The target was a WXG100 family type VII secretion target from Bacteroidales, possibly a single domain of the protein.

Target sequence: MDSFAHVSSKSLIDLQSNLRKLSEKLNETYETLKNNEANLGESWLDDKFSEFEDDFKSSRELISELSEKYLNWANNYLPPYIELALKYEAAKAGLGR

Starting minibinder sequence: MEEEEEEEEEFEEEEEELMKQFKRALKRLPKVVDPSDGLMIDIGDVEEIQQVLALLDEVLDELVDISKKFVKVKKKRKKK

Co-folded model of the target and the binder:
């Protein structure tokens, strides 16, 4: 409780919103990179493509994992902290129970 | 023809440079964007997390841009 006395609900809500927006952008970036890789694979058939494909696959997996983690943060991890911050702020303003 | 051979060498060098740029951008992802490591919610953590998200946003844009440049280079190389 004491650590939350210094974090505003607005800051947490802004973070929640940014996490959701970035999760969506991560998904969109995943698809764009996947499509561009497919284009390259059709016209690029040598050892350099194989190295690029390995790095690219690793990045896509990380991007997908981050998208899921950030969405989970926004939807499941942050709401209890936002609720606590709102209750503290209401009590400080003389509205609390 | 020597001109065609030289032109393909220029495209190969451009492709190698783009690959280096992509790998450098990829290395930034793991160090900056692993949110599961010790996330704690306080004022300092929120600001740090927001900075990580902003950096990730820039890295994502860079990765897309580089991938588009690869497509353009390959189209020019196939045009001969």
């Amino acid at each position: 409780m004491d650590s939350f006395a210094h974090v505003s609900s607005k800051s947490l809500i802004d973070l929640q919103s940014n996490l959701r927006k970035l999760s969506e952008k991560l998904n969109e970036t995943y698809e764009t990179l996947k499509n561009n890789e497919a284009n390259l694979g059709e016209s690029w058939l040598d050892d350099k493509f194989s190295e690029f494909e390995d790095d690219f696959k690793s990045s896509r997996e990380l991007i997908s994992e981050l998208s899921e983690k950030y969405l989970n943060w926004a939807n499941n991890y942050l709401p209890p902290y936002i609720e606590l911050a709102l209750k503290y702020e209401a009590a400080k303003a003389g509205l609390g129970r | 023809m020597e001109e065609e051979e030289e032109e393909e060498e220029e495209f190969e060098e451009e492709e190698e440079e783009l690959m280096k740029q992509f790998k450098r951008a990829l290395k930034r992802l793991p160090k900056v964007v692993d949110p599961s490591d010790g996330l704690m919610i306080d004022i300092g953590d929120v600001e740090e997390i927001q900075q990580v998200l902003a950096l990730l946003d820039e890295v994502l844009d860079e990765l897309v841009d580089i991938s588009k440049k690869f497509v353009k280079v390959k189209k020019k190389r196939k045009k001969k």

All structures and binding effects here were computed rather than measured, and the predictions could be mistaken.

Round 1 tested V33W in the binder's first helix, where valine only grazed target Y70. Predicted binding held steady versus the starting design, which remained the running best. The tryptophan lay against target Y70 and W73, but binder F70 lost touch with target W44, which may have offset the added contact.

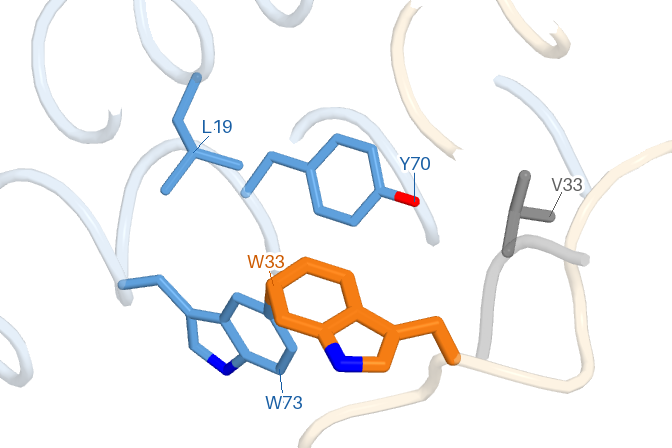
V33W near target L19, Y70 and W73, with the old binder laid onto the new pose, the old side chain gray, the new one orange and target residues blue. In every panel, a dashed line is a polar contact in that particular model; the text counts only contacts that most of the models share.

Round 2 tried L53Y in the second helix, where leucine nestled among target N18, L19, L22 and Y70. The mutation was predicted to impair binding and was dropped. Tyrosine kept only L22, and binder V46 and Q50 both lost target L15. The ring was likely too bulky for this site, disturbing the neighboring helical turns.

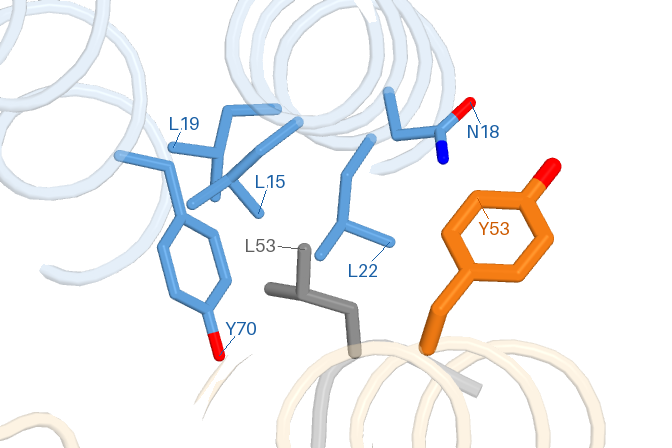
L53Y with target L15, N18, L19, L22 and Y70.

Round 3 combined L39I, V46A and K78G. Binder L39 had touched target W73 and made a backbone hydrogen bond to Y77, V46 had covered target S11 and L15, and K78 had met target S43. The variant showed a loss of predicted affinity and was discarded. I39 and G78 made no lasting contact, A46 hardly reached L15, and binder I41 and I49 lost target Y77 and W73, respectively. Thinner hydrophobic packing was a plausible cause, though no single mutation could be blamed.

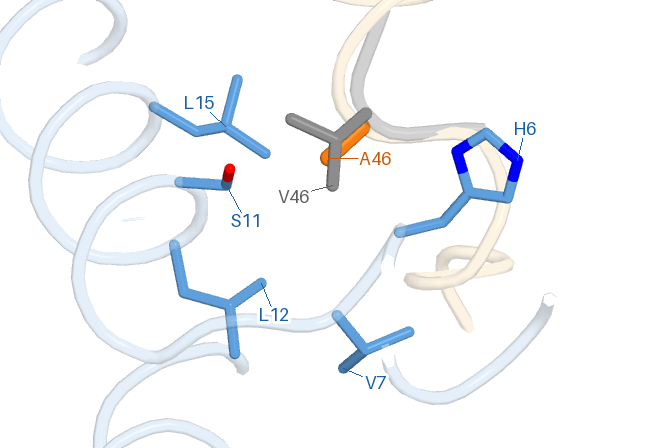
V46A with target H6, V7, S11, L12 and L15.

Round 4 introduced D61L in the second helix, where aspartate formed a salt bridge with target K25. The mutation made predicted binding much weaker and was rejected. Leucine found no stable partner. Because this was the only mutation, it suggested that K25 needed this negative charge, even with binder D57 also paired to it.

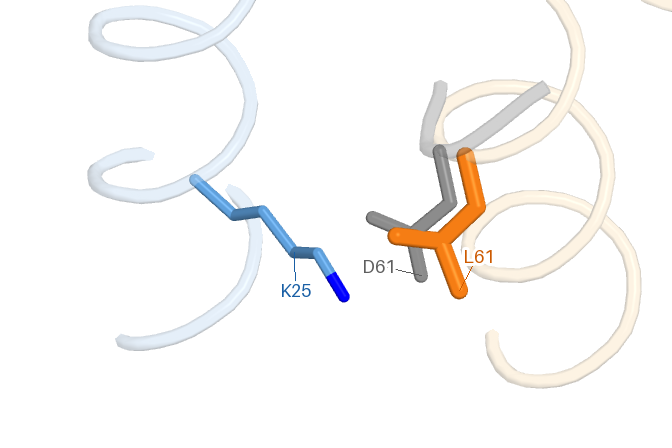
D61L with target K25.

Round 5 brought together K23Q, L29K and F70V. Binder K23 had formed salt bridges with target E51 and D55, L29 had rested on target L62, and F70 had sat among target L40, W44 and F52. According to the prediction, the binder became far worse at holding the target, so the starting design stayed. The pose shifted: Q23 lost its partners, K29 met target Y77, and V70 no longer reached F52. Binder D34 lost its salt bridge to target K69, and L39 its bond to Y77. Disrupting charge pairing and hydrophobic contact together may have dislodged the binder.

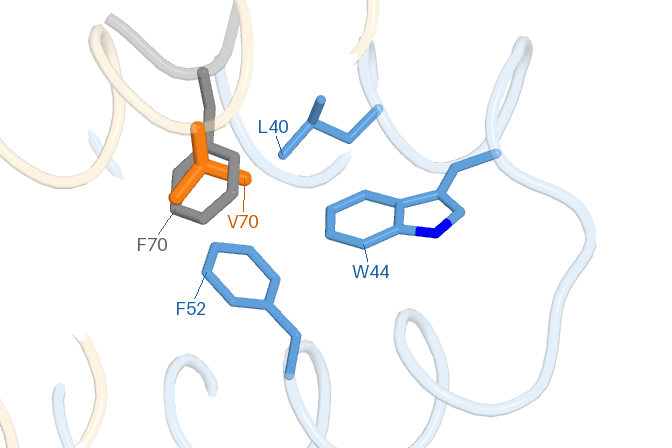
F70V with target L40, W44 and F52.

Round 6 tested F22Y, L53I and L56A. In the first helix, F22 had leaned on target F52 and F56. In the second, L53 had contacted target N18, L19, L22 and Y70, and L56 target L22, L26 and Y70. Predicted binding improved over the running best, and all three mutations were carried forward. Y22 lay against F56 and hydrogen-bonded to target S59, I53 kept its predecessor's partners except Y70, and A56 kept only L22. The new hydrogen bond or a closer fit of the trimmed helix might have helped, but the two could not be separated.

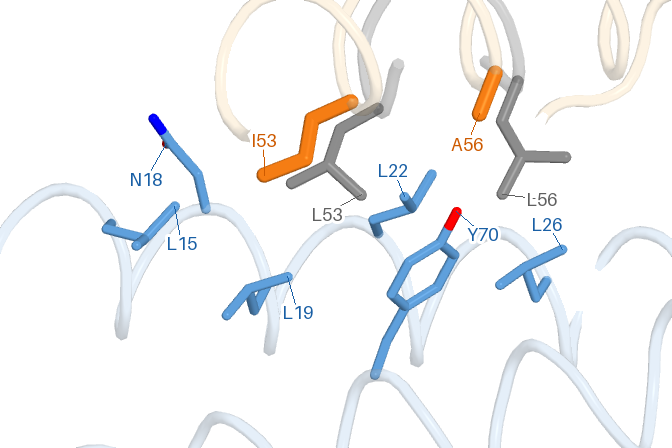
L53I and L56A with target L15, N18, L19, L22, L26 and Y70.

Round 7 tried L26F, P30Q and K74Q. Binder L26 had touched target S59 and L62, P30 had brushed target L66 and Y70, and K74 had lain along target L40, S43 and W44. The combination was predicted to improve binding and became the running best. F26 extended its reach to target S58, Q30 skimmed L62, and Q74 added a hydrogen bond to W44. Binder V33 and L39 also gained target L66 and W73, respectively. Removing a proline, which strains a helix, may have contributed alongside the new contacts.

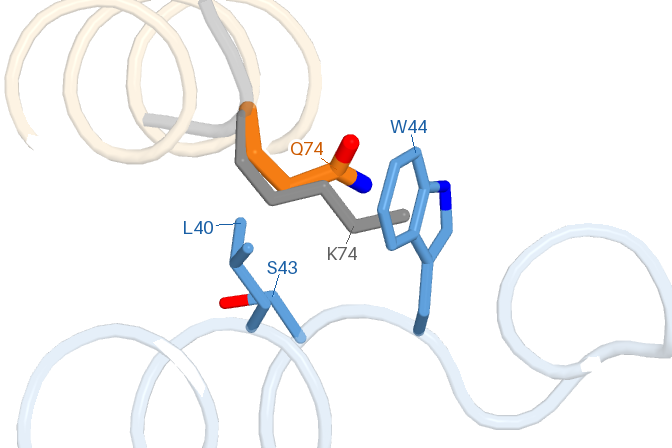
K74Q with target L40, S43 and W44.

Round 8 combined E15Y, L63T and S67G. Binder E15 had contacted target W44, L63 had been marginally near target L33 and I63, and S67 had hydrogen-bonded to target N36 while touching F56. The variant suffered a large loss of predicted affinity and was dropped. Y15 still met W44 and T63 remained peripheral, but G67 lost both the hydrogen bond and F56. That loss may have been compounded by placing glycine and threonine, both weak helix formers, a turn apart.

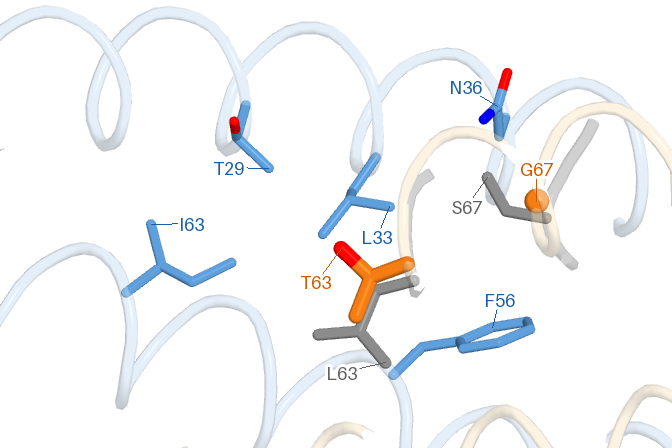
S67G and L63T with target T29, L33, N36, F56 and I63.

Round 9 introduced S36I in the first helix, where serine had no consistent contact with the target. The mutation made predicted binding stronger and was kept. Isoleucine settled against target Y70 and W73. Nearby, binder D37 gained a salt bridge to target K69, and both D37 and M40 reached W73, although P35 and L39 lost contacts. A hydrophobic side chain here likely covered the aromatic patch while seating its neighbors better.

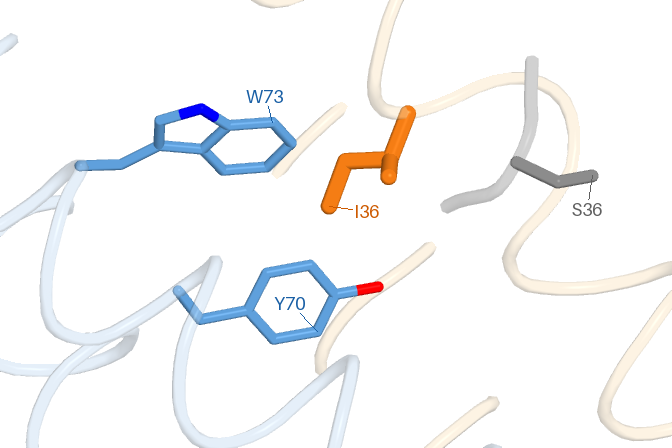
S36I with target Y70 and W73, the old binder laid onto the new pose.

Round 10 tested F70L in the second helix, where phenylalanine touched target L40, W44 and F52. According to the prediction, the binder was no better or worse at holding the target, and F70 stayed. Leucine gave up W44 but retained L40 and F52. A large aliphatic residue apparently sufficed, whereas the shorter valine of round 5 had missed F52.

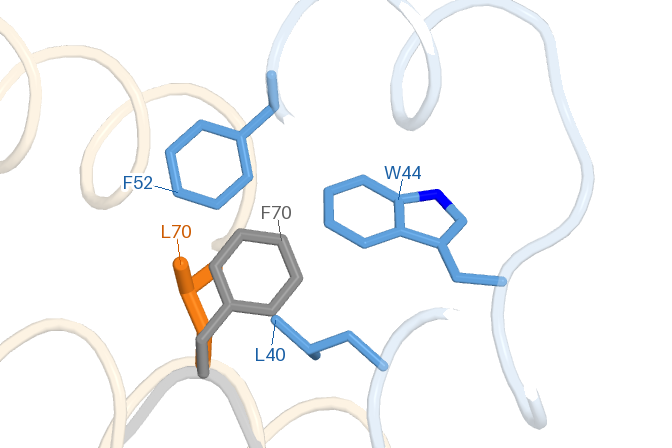
F70L with target L40, W44 and F52.

Round 11 tried L29D, G44L and L60V. Binder L29 had rested on target L62, loop residue G44 had grazed target V7, and L60 had fitted among target K25, L26, T29 and I63. Predicted binding deteriorated sharply versus the running best, and none was kept. D29 made only faint contact with target L62 and L66, L44 stayed marginal, and V60 lost K25 and I63. Binder Q50 and I53 also lost packing against target N18. Putting a charge beside leucines and shortening a central side chain were both plausible causes.

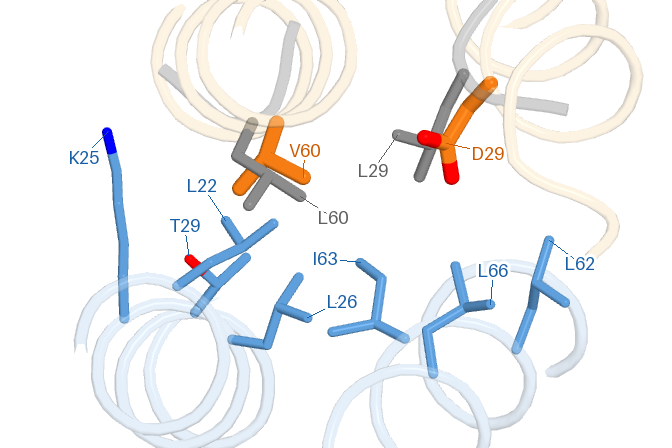
L60V and L29D with target L22, K25, L26, T29, L62, I63 and L66.

Round 12 introduced K68D in the second helix, where lysine scarcely reached target N36. The mutation was expected to make no difference to binding and was not adopted. Aspartate hydrogen-bonded to N36, but such a bond at the edge of an interface may do little more than replace one to water.

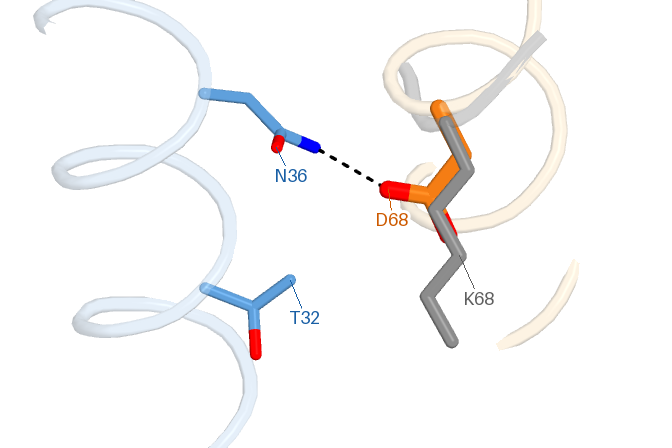
K68D with target T32 and N36.

Round 13 combined D42T, I43L and Q50I. In the binder's loop, D42 had brushed target Y77 and I43 had contacted target L12, Y77 and Y81. Binder Q50 had touched target L15 and hydrogen-bonded to N18. The variant matched the running best in predicted affinity and was set aside. T42 made no lasting contact, L43 added target L78, and I50 added target D14 but lost the hydrogen bond. The extra packing may simply have balanced the lost polar interaction.

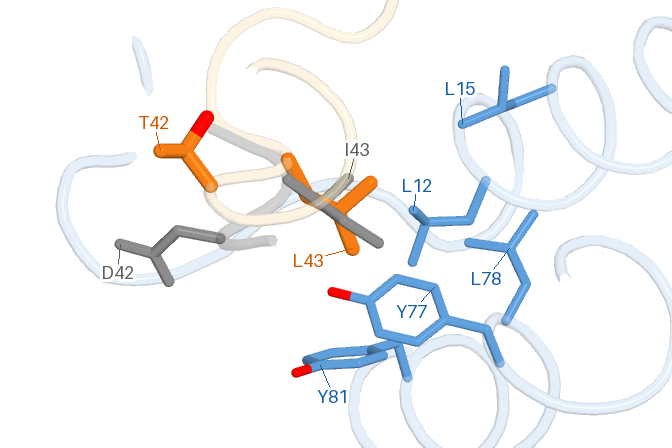
I43L and D42T with target L12, L15, Y77, L78 and Y81.

Round 14 tested G44D in the loop, where glycine lay just within reach of target V7. The mutation left predicted binding no different, so glycine stayed. Aspartate was equally distant from V7, as leucine had been, suggesting that this side chain had little part in the interface.

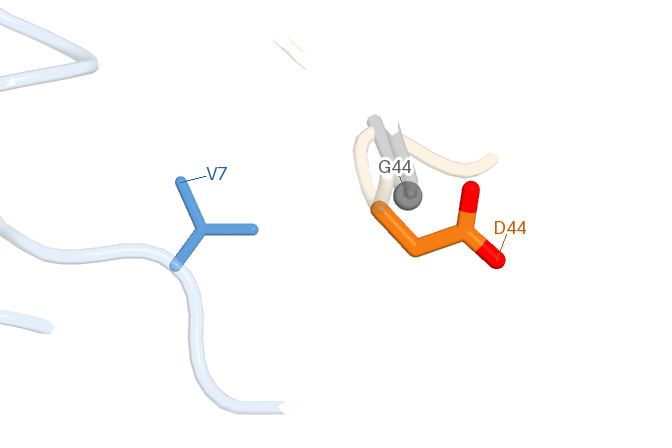
G44D with target V7.

Round 15 tried Y22F, F26R and V64L. Binder Y22 had lain against target F52, D55, F56 and S59, hydrogen-bonding to the last. F26 had covered target S58, S59 and L62, and V64 target T29 and T32. According to the prediction, the binder became worse at holding the target, and the set was rejected. F22 lost the hydrogen bond, R26 traded L62 for a salt bridge with D55, and both F22 and L64 reached target L33. Binder L60 and S67 lost packing against target T29 and N36, respectively. The missing bond or crowding by L64 could have been responsible.

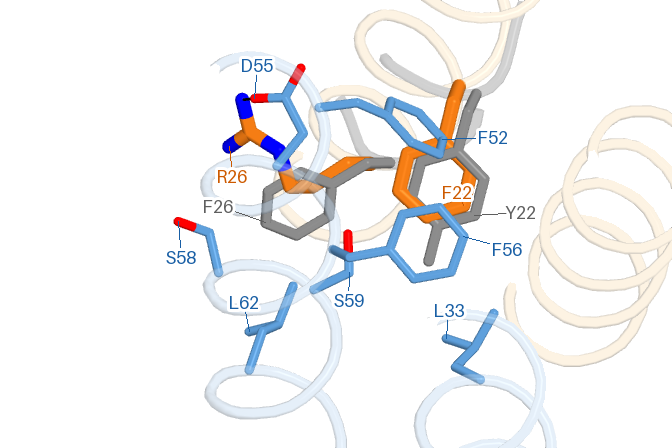
Y22F and F26R with target L33, F52, D55, F56, S58, S59 and L62.

Round 16 paired D37E with I43L and Q50I. Binder D37 had formed a salt bridge with target K69 and touched W73, I43 had met target L12, Y77 and Y81, and Q50 had engaged target L15 and N18. Predicted binding held steady, leaving the running best unchanged. E37 preserved the contacts of aspartate, L43 exchanged Y77 for target L78, and I50 again reached target D14 while losing the bond to N18. Either acid seemed able to serve K69.

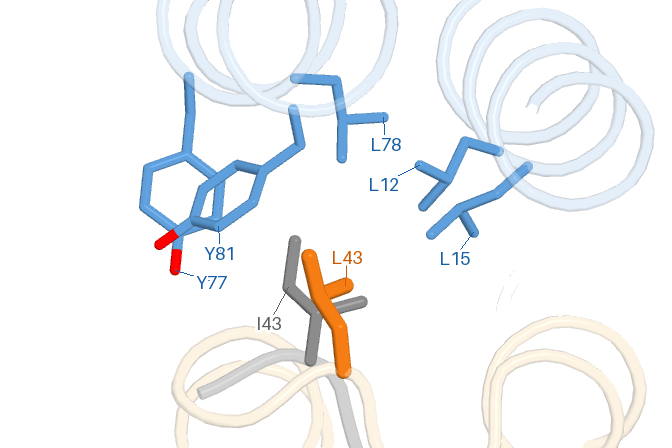
I43L with target L12, L15, Y77, L78 and Y81.

Round 17 combined D42T, G44D and A54H. Binder D42 and G44 had only skimmed target Y77 and V7, respectively, and A54 in the second helix had no regular partner. The mutations were predicted to make no difference to binding and were not retained. T42 and H54 stayed clear of the target and D44 remained marginal, consistent with all three lying outside the main interface.

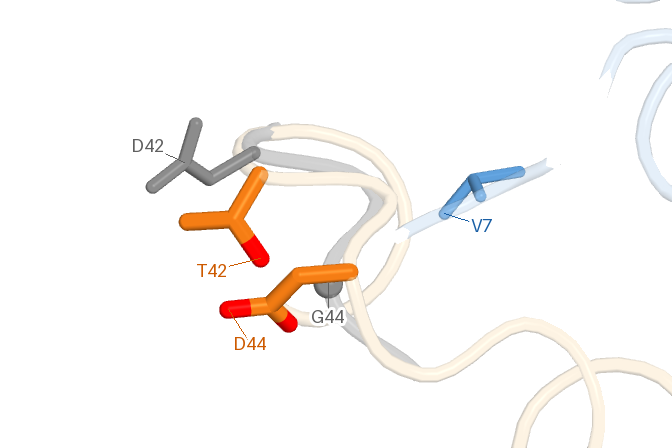
G44D and D42T with target V7.

Round 18 tested Y22R, F26S and D37E. Binder Y22 had spanned target F52, D55 and F56 and bonded to S59, F26 had covered target S58, S59 and L62, and D37 had engaged target K69 and W73. The variant came out level in predicted affinity and was not adopted. R22 formed a salt bridge with target E37 and hydrogen bonds to S59 and the F56 backbone, though it approached the like charge of target R60. S26 also bonded to S59, and binder E37 kept K69 and W73. These polar interactions apparently compensated for the lost aromatic packing.

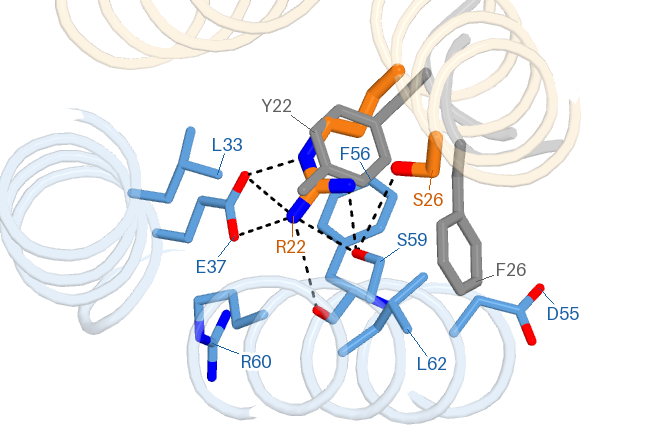
Y22R and F26S with target L33, E37, D55, F56, S59, R60 and L62.

Round 19 introduced D65S in the second helix, where aspartate had no stable target contact. The mutation left predicted binding no different and was not kept. Serine also made no contact, so this position probably faced solvent.

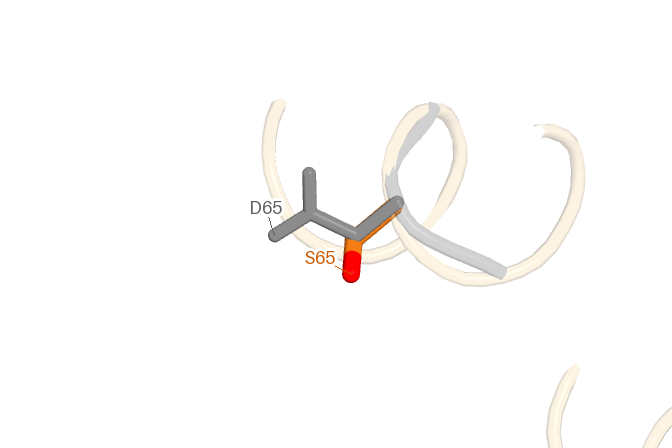
D65S, with no target residue close enough to be drawn.

The overall best was the round 9 design, carrying F22Y, L26F, P30Q, S36I, L53I, L56A and K74Q. Its interface was modelled with confidence, and its predicted binding was far better than that of the starting design.

Final sequence: MEEEEEEEEEFEEEEEELMKQYKRAFKRLQKVVDPIDGLMIDIGDVEEIQQVIALADEVLDELVDISKKFVKVQKKRKKK

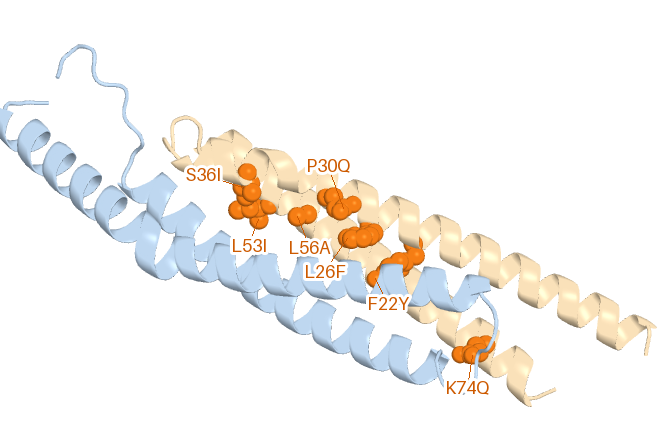
The final complex, with the target pale blue, the binder pale orange and side chains that differ from the start shown as orange spheres.

The predictions favored a hydrophobic face across both binder helices, supported by well-placed polar residues. The clearest single-mutation evidence pointed to an acid at binder 61 for target K25, isoleucine rather than serine at 36 against target Y70 and W73, and an aliphatic residue at 53 beside target L19 and L22. Position 70 accepted phenylalanine or leucine against target L40 and F52. Grouped mutations gave less certain support for leucine at 29 and 60, valine at 46, serine at 67 for target N36, and a hydrogen-bond donor at 22 for target S59. Either acid at 37 paired with target K69, and either isoleucine or leucine at 43 covered target L12 and Y81.

The predictions argued against a bulky ring at binder 53 and against removing the charge at 61. More tentatively, they disfavored a charge at 29, smaller residues at 46 and 60, and glycine at 67. Changes at the peripheral positions 42, 54, 65 and 68, or aspartate at 44, offered no predicted benefit.